# Shaping a nanobody against a Kribbella methyltransferase family protein

The target is a methyltransferase family protein from Kribbella, possibly a single domain of it.

Target sequence: MNFAVQDVCRWPATVAKRYDAIIDSYCLQNIVLDDDRAAVLRGVHDRLTPAGHYLISTALYDAGRVYGAGLRFDRSTGICYRGDLPYRRHLTPAALQAELTSMGFTVLSLTGNDVVCRRS

Starting nanobody, numbered sequentially along the chain: QVQLQESGGGLVQAGGSLRLSCVASGRISSNYAAVWFRQAPGKERKFVAAILNSATVSAESVKGRFTISRDNAKNTVHLQMNSLKPEDTAVYYCHSLDFDVREDYWGKGTQVTVSS

Predicted structure:
Amino acid sequence: MNFAVQDVCRWPATVAKRYDAIIDSYCLQNIVLDDDRAAVLRGVHDRLTPAGHYLISTALYDAGRVYGAGLRFDRSTGICYRGDLPYRRHLTPAALQAELTSMGFTVLSLTGNDVVCRRS
Amino acid sequence: QVQLQESGGGLVQAGGSLRLSCVASGRISSNYAAVWFRQAPGKERKFVAAILNSATVSAESVKGRFTISRDNAKNTVHLQMNSLKPEDTAVYYCHSLDFDVREDYWGKGTQVTVSS
């Protein structure tokens, strides 16, 4: 089936199918390190049809966010730590837009935590 | 078990409008996506429009004419279809993805026929 919607958090390694839309609901924030994020985004890009869209909801940097006990936020990278363990990433809207653009997406809208982009 | 039901299809003259609805018969969480697809006779099922929370997109072939929206209070997703053309004739299917319970659902489809 060539028009399925796929959850990025459940990305199957062996499927070579292309999709009209890929939906990412609060998954990308859990892909923390640059190389891991690039691999996921490259995988999304390669699995879209030429007119395909990538819809993202993701937690972003929020100056008012309070991190709980045992959690630390590094503003320079957007990485959240539990102890020494990087476990989430909260990019600014601008940083996320730049990341997506560098990975071959055109950002069509970014509103709150919600992004629409397409394959460039 | 959630069931989706499309409604609002029918016969309309070219240039006219229709509003499709997709209603869930059970609980769907507030964290969900919905997609409209269509299938013309003898053709593959094609993407029409999607909504993820506040983000919406429409396929290039319907951009500016079709708008997806949702009414969370009624567990309903809509497809507003304006400036209809004969090539929009198809069965329209609703697909919902509930990310909190990790389930997806399909409707049975509703026929849209646009006469010239």
């Amino acid at each position: 089936m060539n028009f399925a919607v796929q959850d990025v958090c459940r990305w199957p390694a062996t499927v070579a199918k292309r999709y009209d839309a890929i939906i990412d609901s609060y998954c990308l924030q859990n892909i923390v390190l640059d190389d891991d994020r690039a691999a996921v985004l490259r995988g999304v890009h390669d699995r879209l049809t030429p007119a395909g869209h990538y819809l993202i909801s993701t937690a972003l940097y929020d100056a008012g966010r309070v991190y709980g006990a045992g959690l630390r936020f590094d503003r320079s990278t957007g990485i959240c730590y539990r102890g020494d363990l990087p476990y989430r990433r909260h990019l600014t809207p601008a940083a996320l837009q730049a990341e997506l653009t560098s990975m071959g997406f055109t950002v069509l809208s970014l509103t709150g935590n919600d992004v629409v982009c397409r394959r460039s | 078990q959630v069931q989706l039901q499309e409604s609002g299809g029918g016969l309309v003259q070219a240039g006219g409008s229709l509003r499709l609805s997709c209603v869930a018969s059970g609980r769907i969480s507030s964290n969900y996506a919905a997609v409209w697809f269509r299938q013309a006779p003898g053709k593959e099922r094609k993407f029409v429009a999607a909504i993820l929370n506040s983000a919406t997109v429409s396929a290039e072939s319907v951009k500016g004419r079709f708008t997806i929206s949702r009414d969370n209070a009624k567990n309903t997703v809509h497809l507003q279809m304006n400036s209809l053309k004969p090539e929009d004739t198809a069965v329209y299917y609703c697909h919902s993805l509930d990310f909190d319970v990790r389930e997806d659902y399909w409707g049975k489809g509703t026929q849209v026929t646009v006469s010239s």

All structures and effects described here are computed by a structural model and have not been checked by measurement.

## 1. V57T and L97W

The V57T/L97W variant is predicted to bind more weakly than the starting design. In the binder's CDR2, Val57 rests against target His53, Leu55 and Val116. Threonine, similar in shape but polar, adds a hydrogen bond to His53 and keeps the Leu55 contact, but loses Val116. In CDR3, the much larger Trp97 meets target Val5, just as leucine does. Either change could be responsible, and neither is kept: a new hydrogen bond does not guarantee a better design.

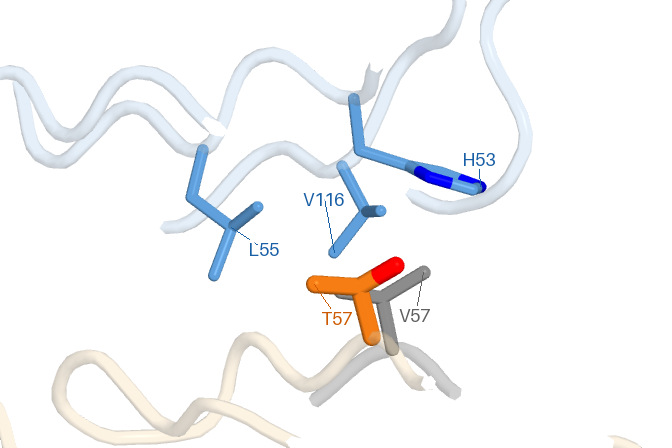
V57T beside target His53, Leu55 and Val116, with the old side chain in gray, the new one in orange and target residues in blue. Only one of the repeated predictions is pictured each time, with dashes for its possible hydrogen bonds; a bond that most other predictions lack is treated as absent in the text.

## 2. V101I

In the modelled complex, the V101I variant binds about as favorably as the best design so far. Neither valine nor isoleucine at this CDR3 position makes lasting contact with the target, so the extra carbon presumably has nothing to bury itself against. Val101 stays.

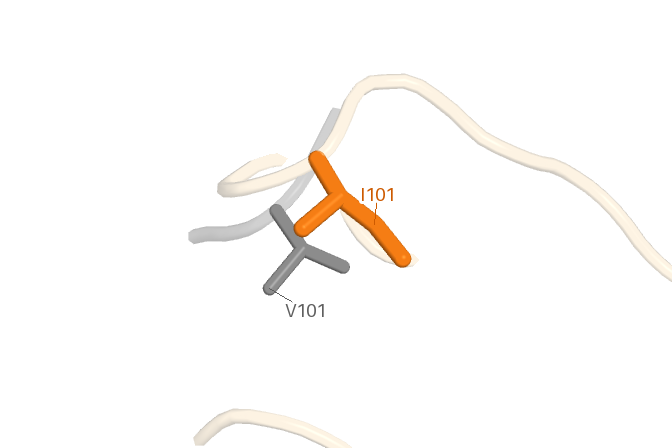
V101I, with no target residue near enough to be drawn.

## 3. L52G and L97V

As a result of L52G and L97V, much of the predicted affinity is lost. Leu52 in CDR2 lies across the target's strands, against Ile23, Leu55, Ile56 and Ser57. Glycine removes that side chain entirely, while valine shortens the one that reaches target Val5. The model can no longer place the binder reliably. Lost hydrophobic packing is a likely cause, though the effects of the two changes cannot be separated. Both are dropped.

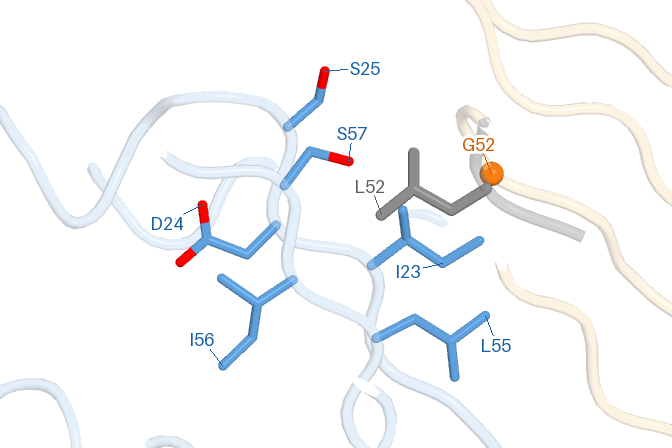
L52G with target Ile23, Asp24, Ser25, Leu55, Ile56 and Ser57.

## 4. A55L

Introducing A55L is expected to lower binding sharply. The binder's Ala55, in CDR2, only grazes target Leu55, Asp114, Val115 and Val116. Leucine presses against the last three, and framework Phe37 gains contacts with target Ala4 and Val5. These added contacts do not explain the loss, although the larger side chain may crowd a close approach to the strand. Alanine is retained.

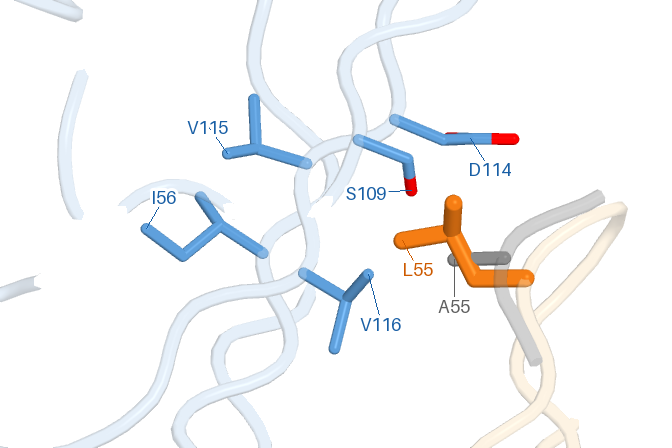
A55L with target Ile56, Ser109, Asp114, Val115 and Val116.

## 5. S54K

With S54K in place, predicted binding falls. Ser54 in CDR2 hydrogen-bonds to target Asp114 through both its backbone and its hydroxyl. Lysine keeps only the backbone bond and forms no salt bridge, despite its opposite charge. A short, well-placed hydroxyl seems to serve this aspartate better than a long, flexible cation, so serine stays.

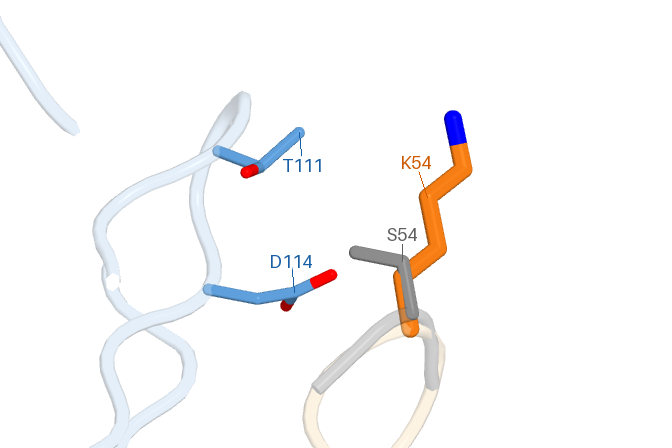
S54K with target Thr111 and Asp114.

## 6. A33V and V57L

Set against the best design so far, the A33V/V57L variant is computed to bind more weakly. In CDR1, Val33 contacts target Ile23 as alanine does. The binder's Leu57 still meets target His53 and Leu55 but loses Val116. Elsewhere, binder Arg102 gains a salt bridge with target Asp7, while framework Phe47 loses target Asp20. Both changes add bulk without finding new partners, which may disturb the fit. Neither is carried forward.

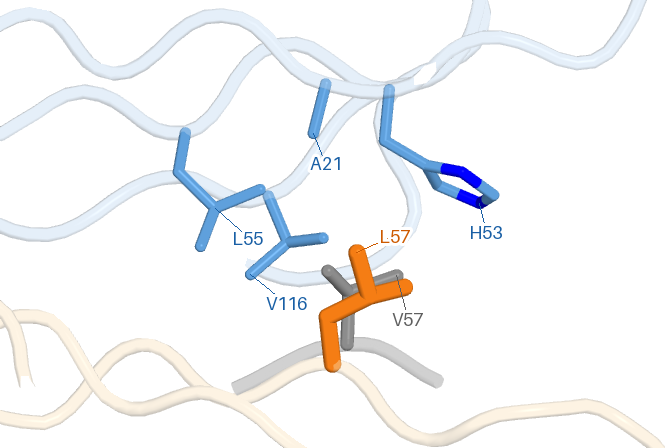
V57L with target Ala21, His53, Leu55 and Val116.

## 7. L52I and F99R

In the model, the L52I/F99R variant binds far less favorably than the best design so far. Isoleucine branches closer to the backbone than Leu52 does, reshaping the side chain that fits against target Ile23 and Leu55. Arginine puts a charge where Phe99, in CDR3, covers target Ile23 and Ser25. Either could spoil this largely nonpolar patch. No dependable binding arrangement emerges, and both changes are discarded.

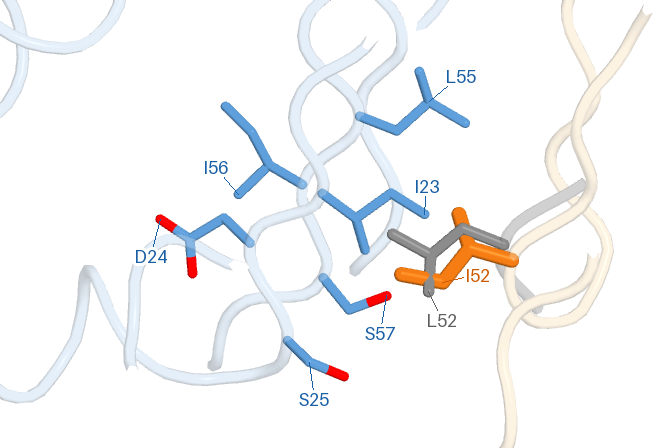
L52I with target Ile23, Asp24, Ser25, Leu55, Ile56 and Ser57.

## 8. N31D

As a result of N31D, predicted affinity is neither clearly gained nor lost. Asn31 in CDR1 hydrogen-bonds to target Ser25. Aspartate, nearly identical in shape, preserves that bond and also leans against target Tyr26. The position appears to tolerate a negative charge, but with no clear benefit Asn31 stays.

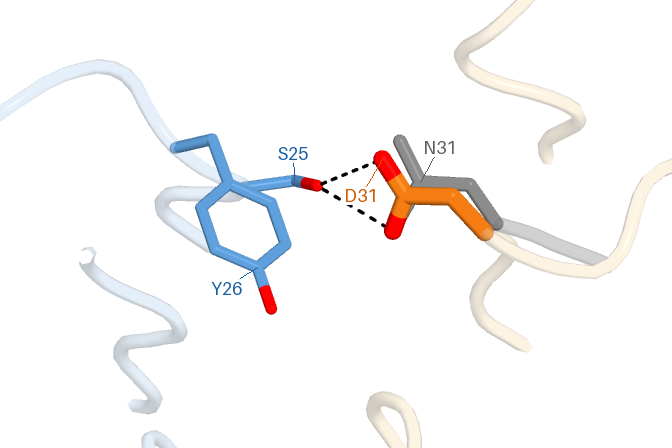
N31D with target Ser25 and Tyr26.

## 9. L52V

Introducing L52V is predicted to lower binding greatly, and the model finds no convincing placement for the binder. Here position 52 changes alone. Valine is hydrophobic too, but it is shorter and branches earlier, so it probably cannot span target Ile23, Leu55, Ile56 and Ser57 as leucine does. Reach and shape seem to matter as well as nonpolar character. Leu52 remains.

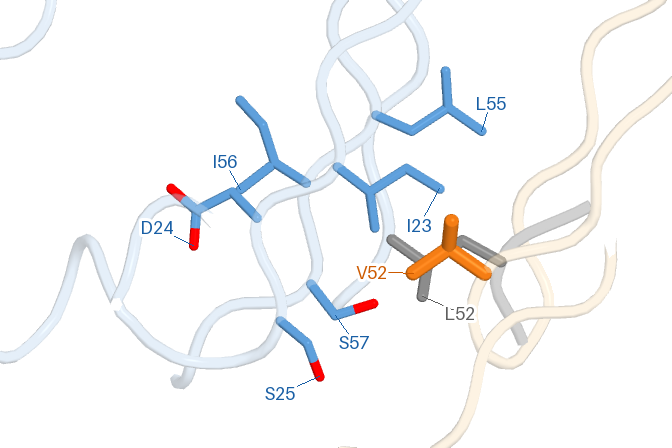
L52V with target Ile23, Asp24, Ser25, Leu55, Ile56 and Ser57.

## 10. A33S and I51V

With A33S and I51V in place, modelled binding falls steeply. The polar Ser33 only skims target Ile23, where alanine sits snugly, and shortening Ile51 in CDR2 ends its faint contact with target Leu55.

The neighbors rearrange as well. Binder Leu52 leaves Ile23 and picks up target Asp114, while Asn53 gains hydrogen bonds to target Tyr26 and Asp114. Binder Asn31 loses its bond to target Ser25, and Phe47 loses target Asp20. Uncovering Ile23 may cost more than the new bonds repay. Neither change is kept.

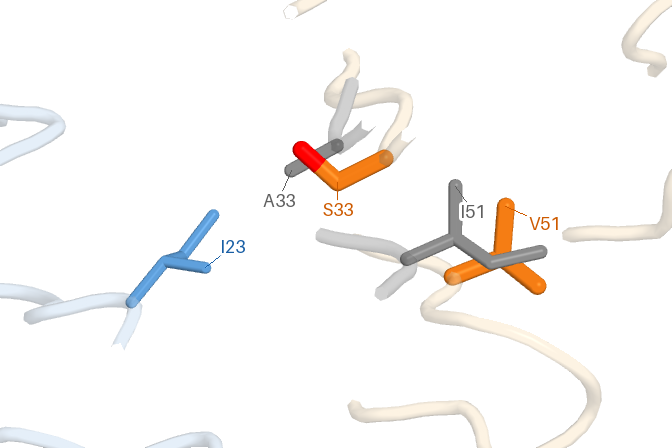
A33S and I51V, with target Ile23.

## 11. L52T and N53S

Compared with the best design so far, the L52T/N53S variant is expected to bind much more weakly. Threonine places a short, polar side chain where Leu52 meets target Ile23, Leu55 and Ile56. Next door in CDR2, serine shortens Asn53, which hydrogen-bonds to target Ser57. The binder's position becomes uncertain. Given the L52V result, threonine could be enough to explain this, but serine's share is unknown. Both are dropped.

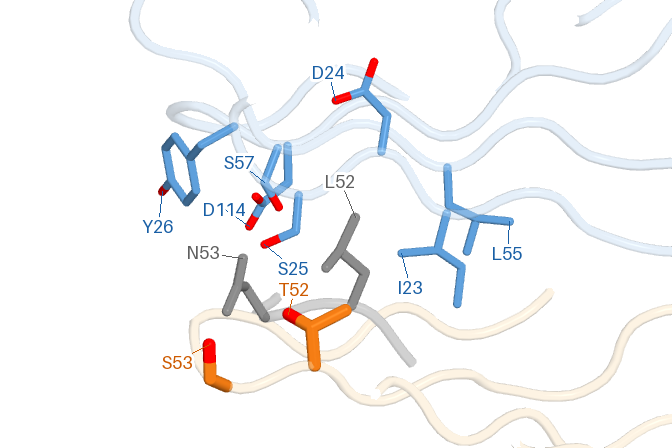
L52T and N53S with target Ile23, Asp24, Ser25, Tyr26, Leu55, Ser57 and Asp114.

## 12. V35W and N53H

In the computed complex, the V35W/N53H variant binds much less favorably than the best design so far. Val35 in CDR1 has no persistent target contact, and tryptophan may be too large for the space there. Histidine replaces the Asn53 amide that bonds to target Ser57. With no trustworthy arrangement to inspect, the cause stays open, and neither change is adopted.

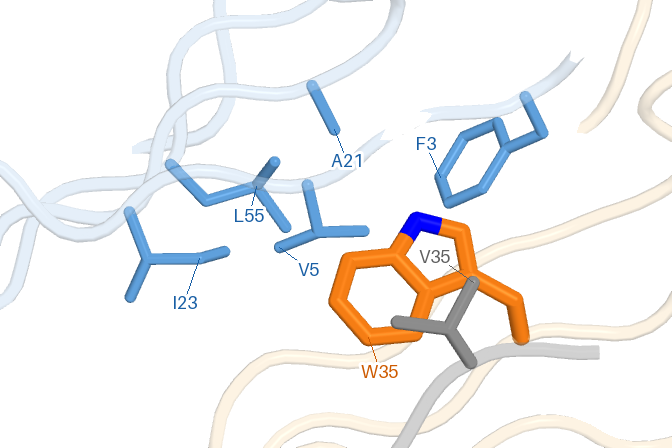
V35W with target Phe3, Val5, Ala21, Ile23 and Leu55.

## 13. N53Y and D104E

As a result of N53Y and D104E, predicted affinity is gained. Tyr53 gives up asparagine's hydrogen bond to target Ser57 and forms one to target Ser25, while binder Asn31 loses its own bond to that serine. The tyrosine also lies against target Ser25, Tyr26 and Ser57, adding a broad aromatic surface to a polar contact. In CDR3, Glu104 just brushes target Phe3, where aspartate has no steady partner.

The contacts suggest tyrosine is the larger contributor, but the changes are tested together. Both are carried forward in the new best design so far.

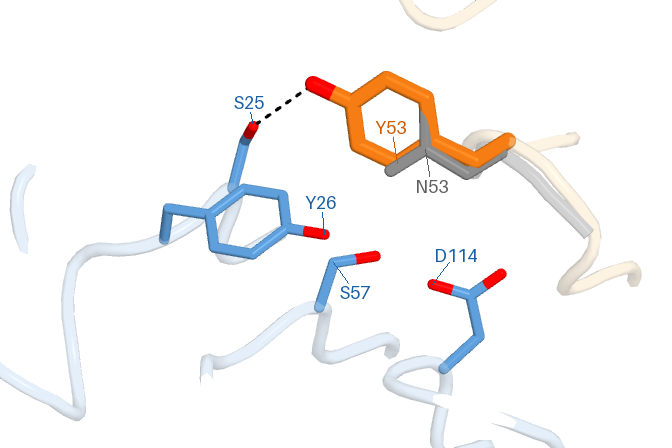
N53Y with target Ser25, Tyr26, Ser57 and Asp114.

## 14. Y53D

Introducing Y53D is expected to lower binding drastically, and the model cannot settle on how the binder sits. Aspartate removes the ring that lies against target Tyr26 and Ser57, and is probably too short to reproduce the bond to Ser25. It may also repel the nearby target Asp114. Tyr53 stays.

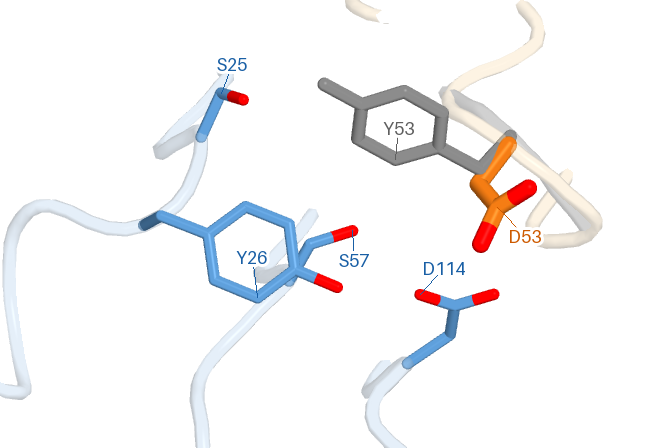
Y53D with target Ser25, Tyr26, Ser57 and Asp114.

## 15. T56P

With T56P in place, predicted binding falls a long way. Threonine and proline at this CDR2 position both make only glancing contact with target Val116, and binder Val57 even regains a contact with it, so the contacts offer no explanation. Proline restricts the backbone and removes an amide hydrogen, which might strain the loop. Thr56 is retained.

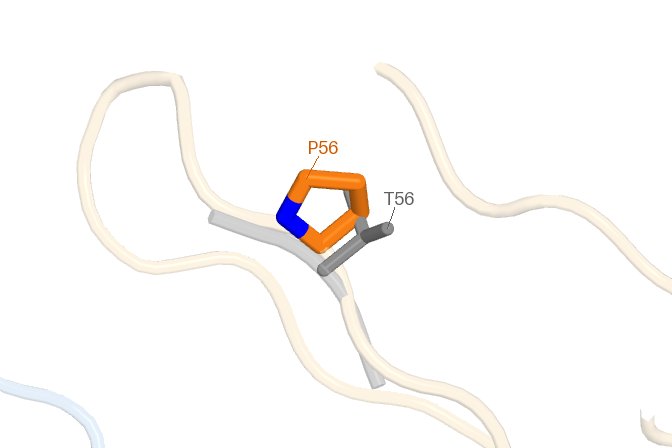
T56P, with no target residue close enough to appear.

## 16. L52V and S54G

The L52V/S54G variant is computed to bind far more weakly than the best design so far, with no reliable placement on the target. Valine again shortens the side chain that covers target Ile23, Leu55 and Ile56, and glycine removes the hydroxyl that bonds to target Asp114. L52V is already very costly alone in the starting design, so little can be learned about glycine here. Both changes are set aside.

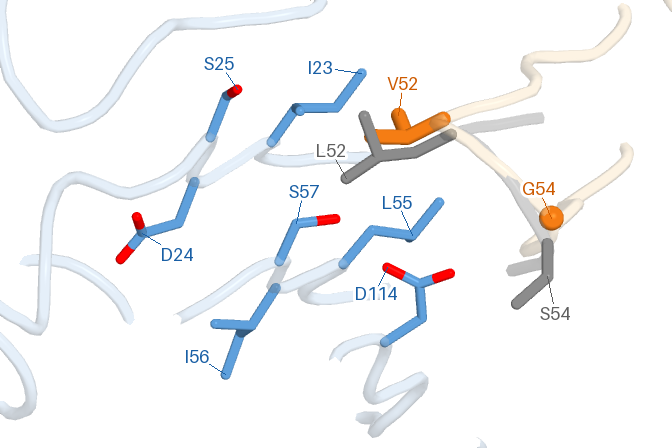
L52V and S54G with target Ile23, Asp24, Ser25, Leu55, Ile56, Ser57 and Asp114.

## 17. V57A

In the modelled complex, the V57A variant binds more favorably than the best design so far. At this stage binder Val57 rests against target His53 and Leu55, and alanine keeps those same partners, so the contacts alone do not account for the gain. A lone methyl group may let CDR2 settle more comfortably. That would fit the weaker predictions with threonine and leucine here, though each comes with a second change. V57A joins N53Y and D104E in the new best design so far.

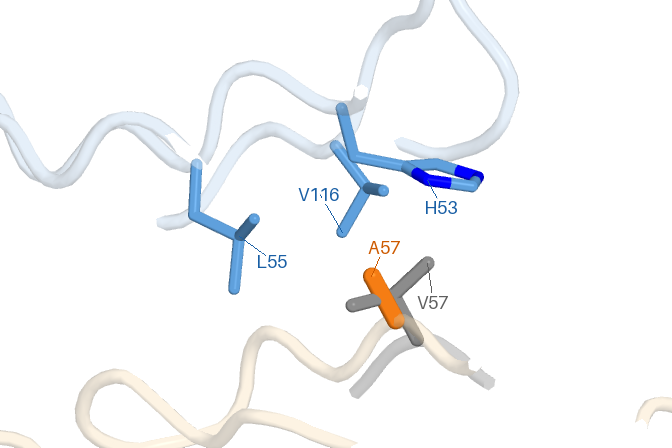
V57A with target His53, Leu55 and Val116.

## 18. L52T and A55L

As a result of L52T and A55L, a large share of the predicted affinity is lost. Threonine shortens the binder's nonpolar contact with target Ile23, Leu55 and Ile56, while leucine adds bulk where Ala55 lightly meets the strand from target Asp114 to Val116. The model yields no credible arrangement. Each change appears in an earlier, much weaker candidate, so both may contribute. Neither is kept.

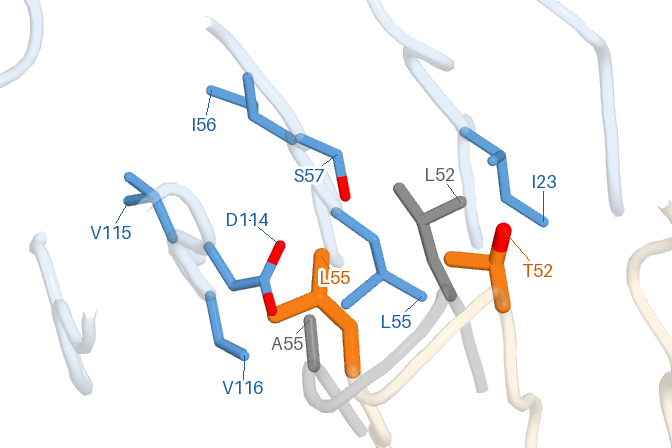
L52T and A55L with target Ile23, Leu55, Ile56, Ser57, Asp114, Val115 and Val116.

## 19. Y53I

Introducing Y53I is predicted to lower binding substantially. Isoleucine loses tyrosine's hydrogen bond to target Ser25 and its packing against Tyr26 and Ser57, making a backbone hydrogen bond to target Asp114 instead.

The binder shifts. Its Leu52 trades target Ile56 for Asp114, Ser54 bonds to the backbone of target Thr111, Ala55 makes a backbone bond to Asp114, and Ala57 loses target His53. Hydrophobic bulk alone apparently cannot replace a flat ring bearing a hydroxyl. Tyr53 remains.

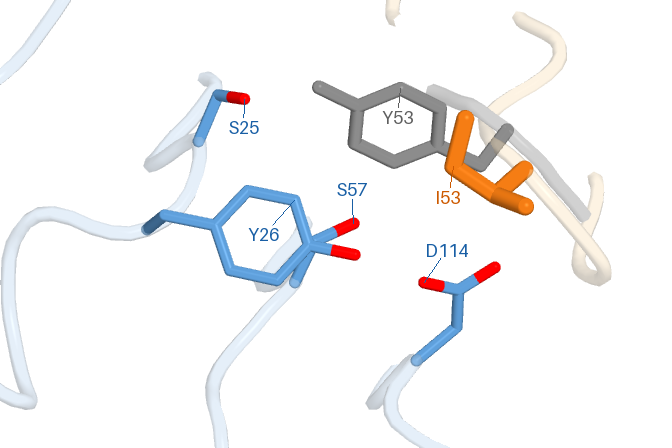
Y53I with target Ser25, Tyr26, Ser57 and Asp114.

## The resulting design

The best design overall carries N53Y, V57A and D104E. It is predicted to bind far better than the starting nanobody, and the model is confident in its interface.

Final sequence: QVQLQESGGGLVQAGGSLRLSCVASGRISSNYAAVWFRQAPGKERKFVAAILYSATASAESVKGRFTISRDNAKNTVHLQMNSLKPEDTAVYYCHSLDFDVREEYWGKGTQVTVSS

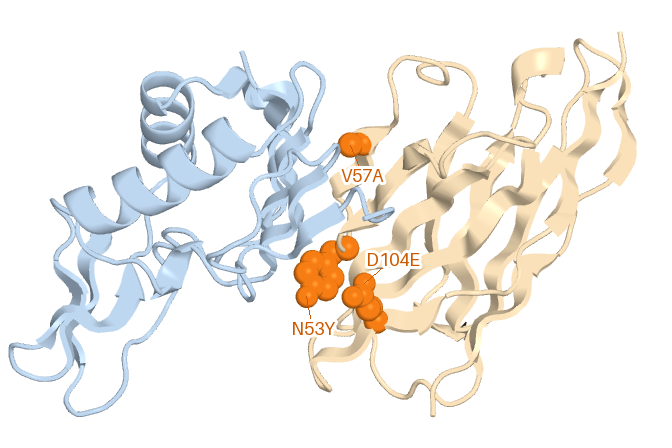
The whole final complex, with the target in pale blue, the binder in pale orange and the side chains that differ from the start as orange spheres.

## What this target wants from a binder

The predictions favor a binder whose CDR2 fits closely against the target's strands. Position 52 calls for leucine, covering target Ile23, Leu55 and Ile56; every candidate that replaces it fares far worse. Position 53 does best with tyrosine, which bonds to target Ser25 and lies against Tyr26 and Ser57. Position 54 favors serine, bonding to target Asp114 through both backbone and side chain. Positions 55 and 57 favor alanine, the latter against target His53 and Leu55.

Around this core, binder Ala33 and Phe99 cover target Ile23, Leu97 meets target Val5, and Phe47 rests against target Asp20 and Ala21. The predictions support keeping these residues, although none is changed in isolation. The conservative changes at binder positions 31 and 101 make little difference, and binder Arg102 sits near target Arg10, a like-charge pairing whose effect is untested.

The predictions argue against shortening Leu52, putting aspartate or isoleucine at 53, lysine at 54, leucine at 55 or proline at 56. Overall, they favor side chains whose size and shape match each site over added bulk or additional contacts.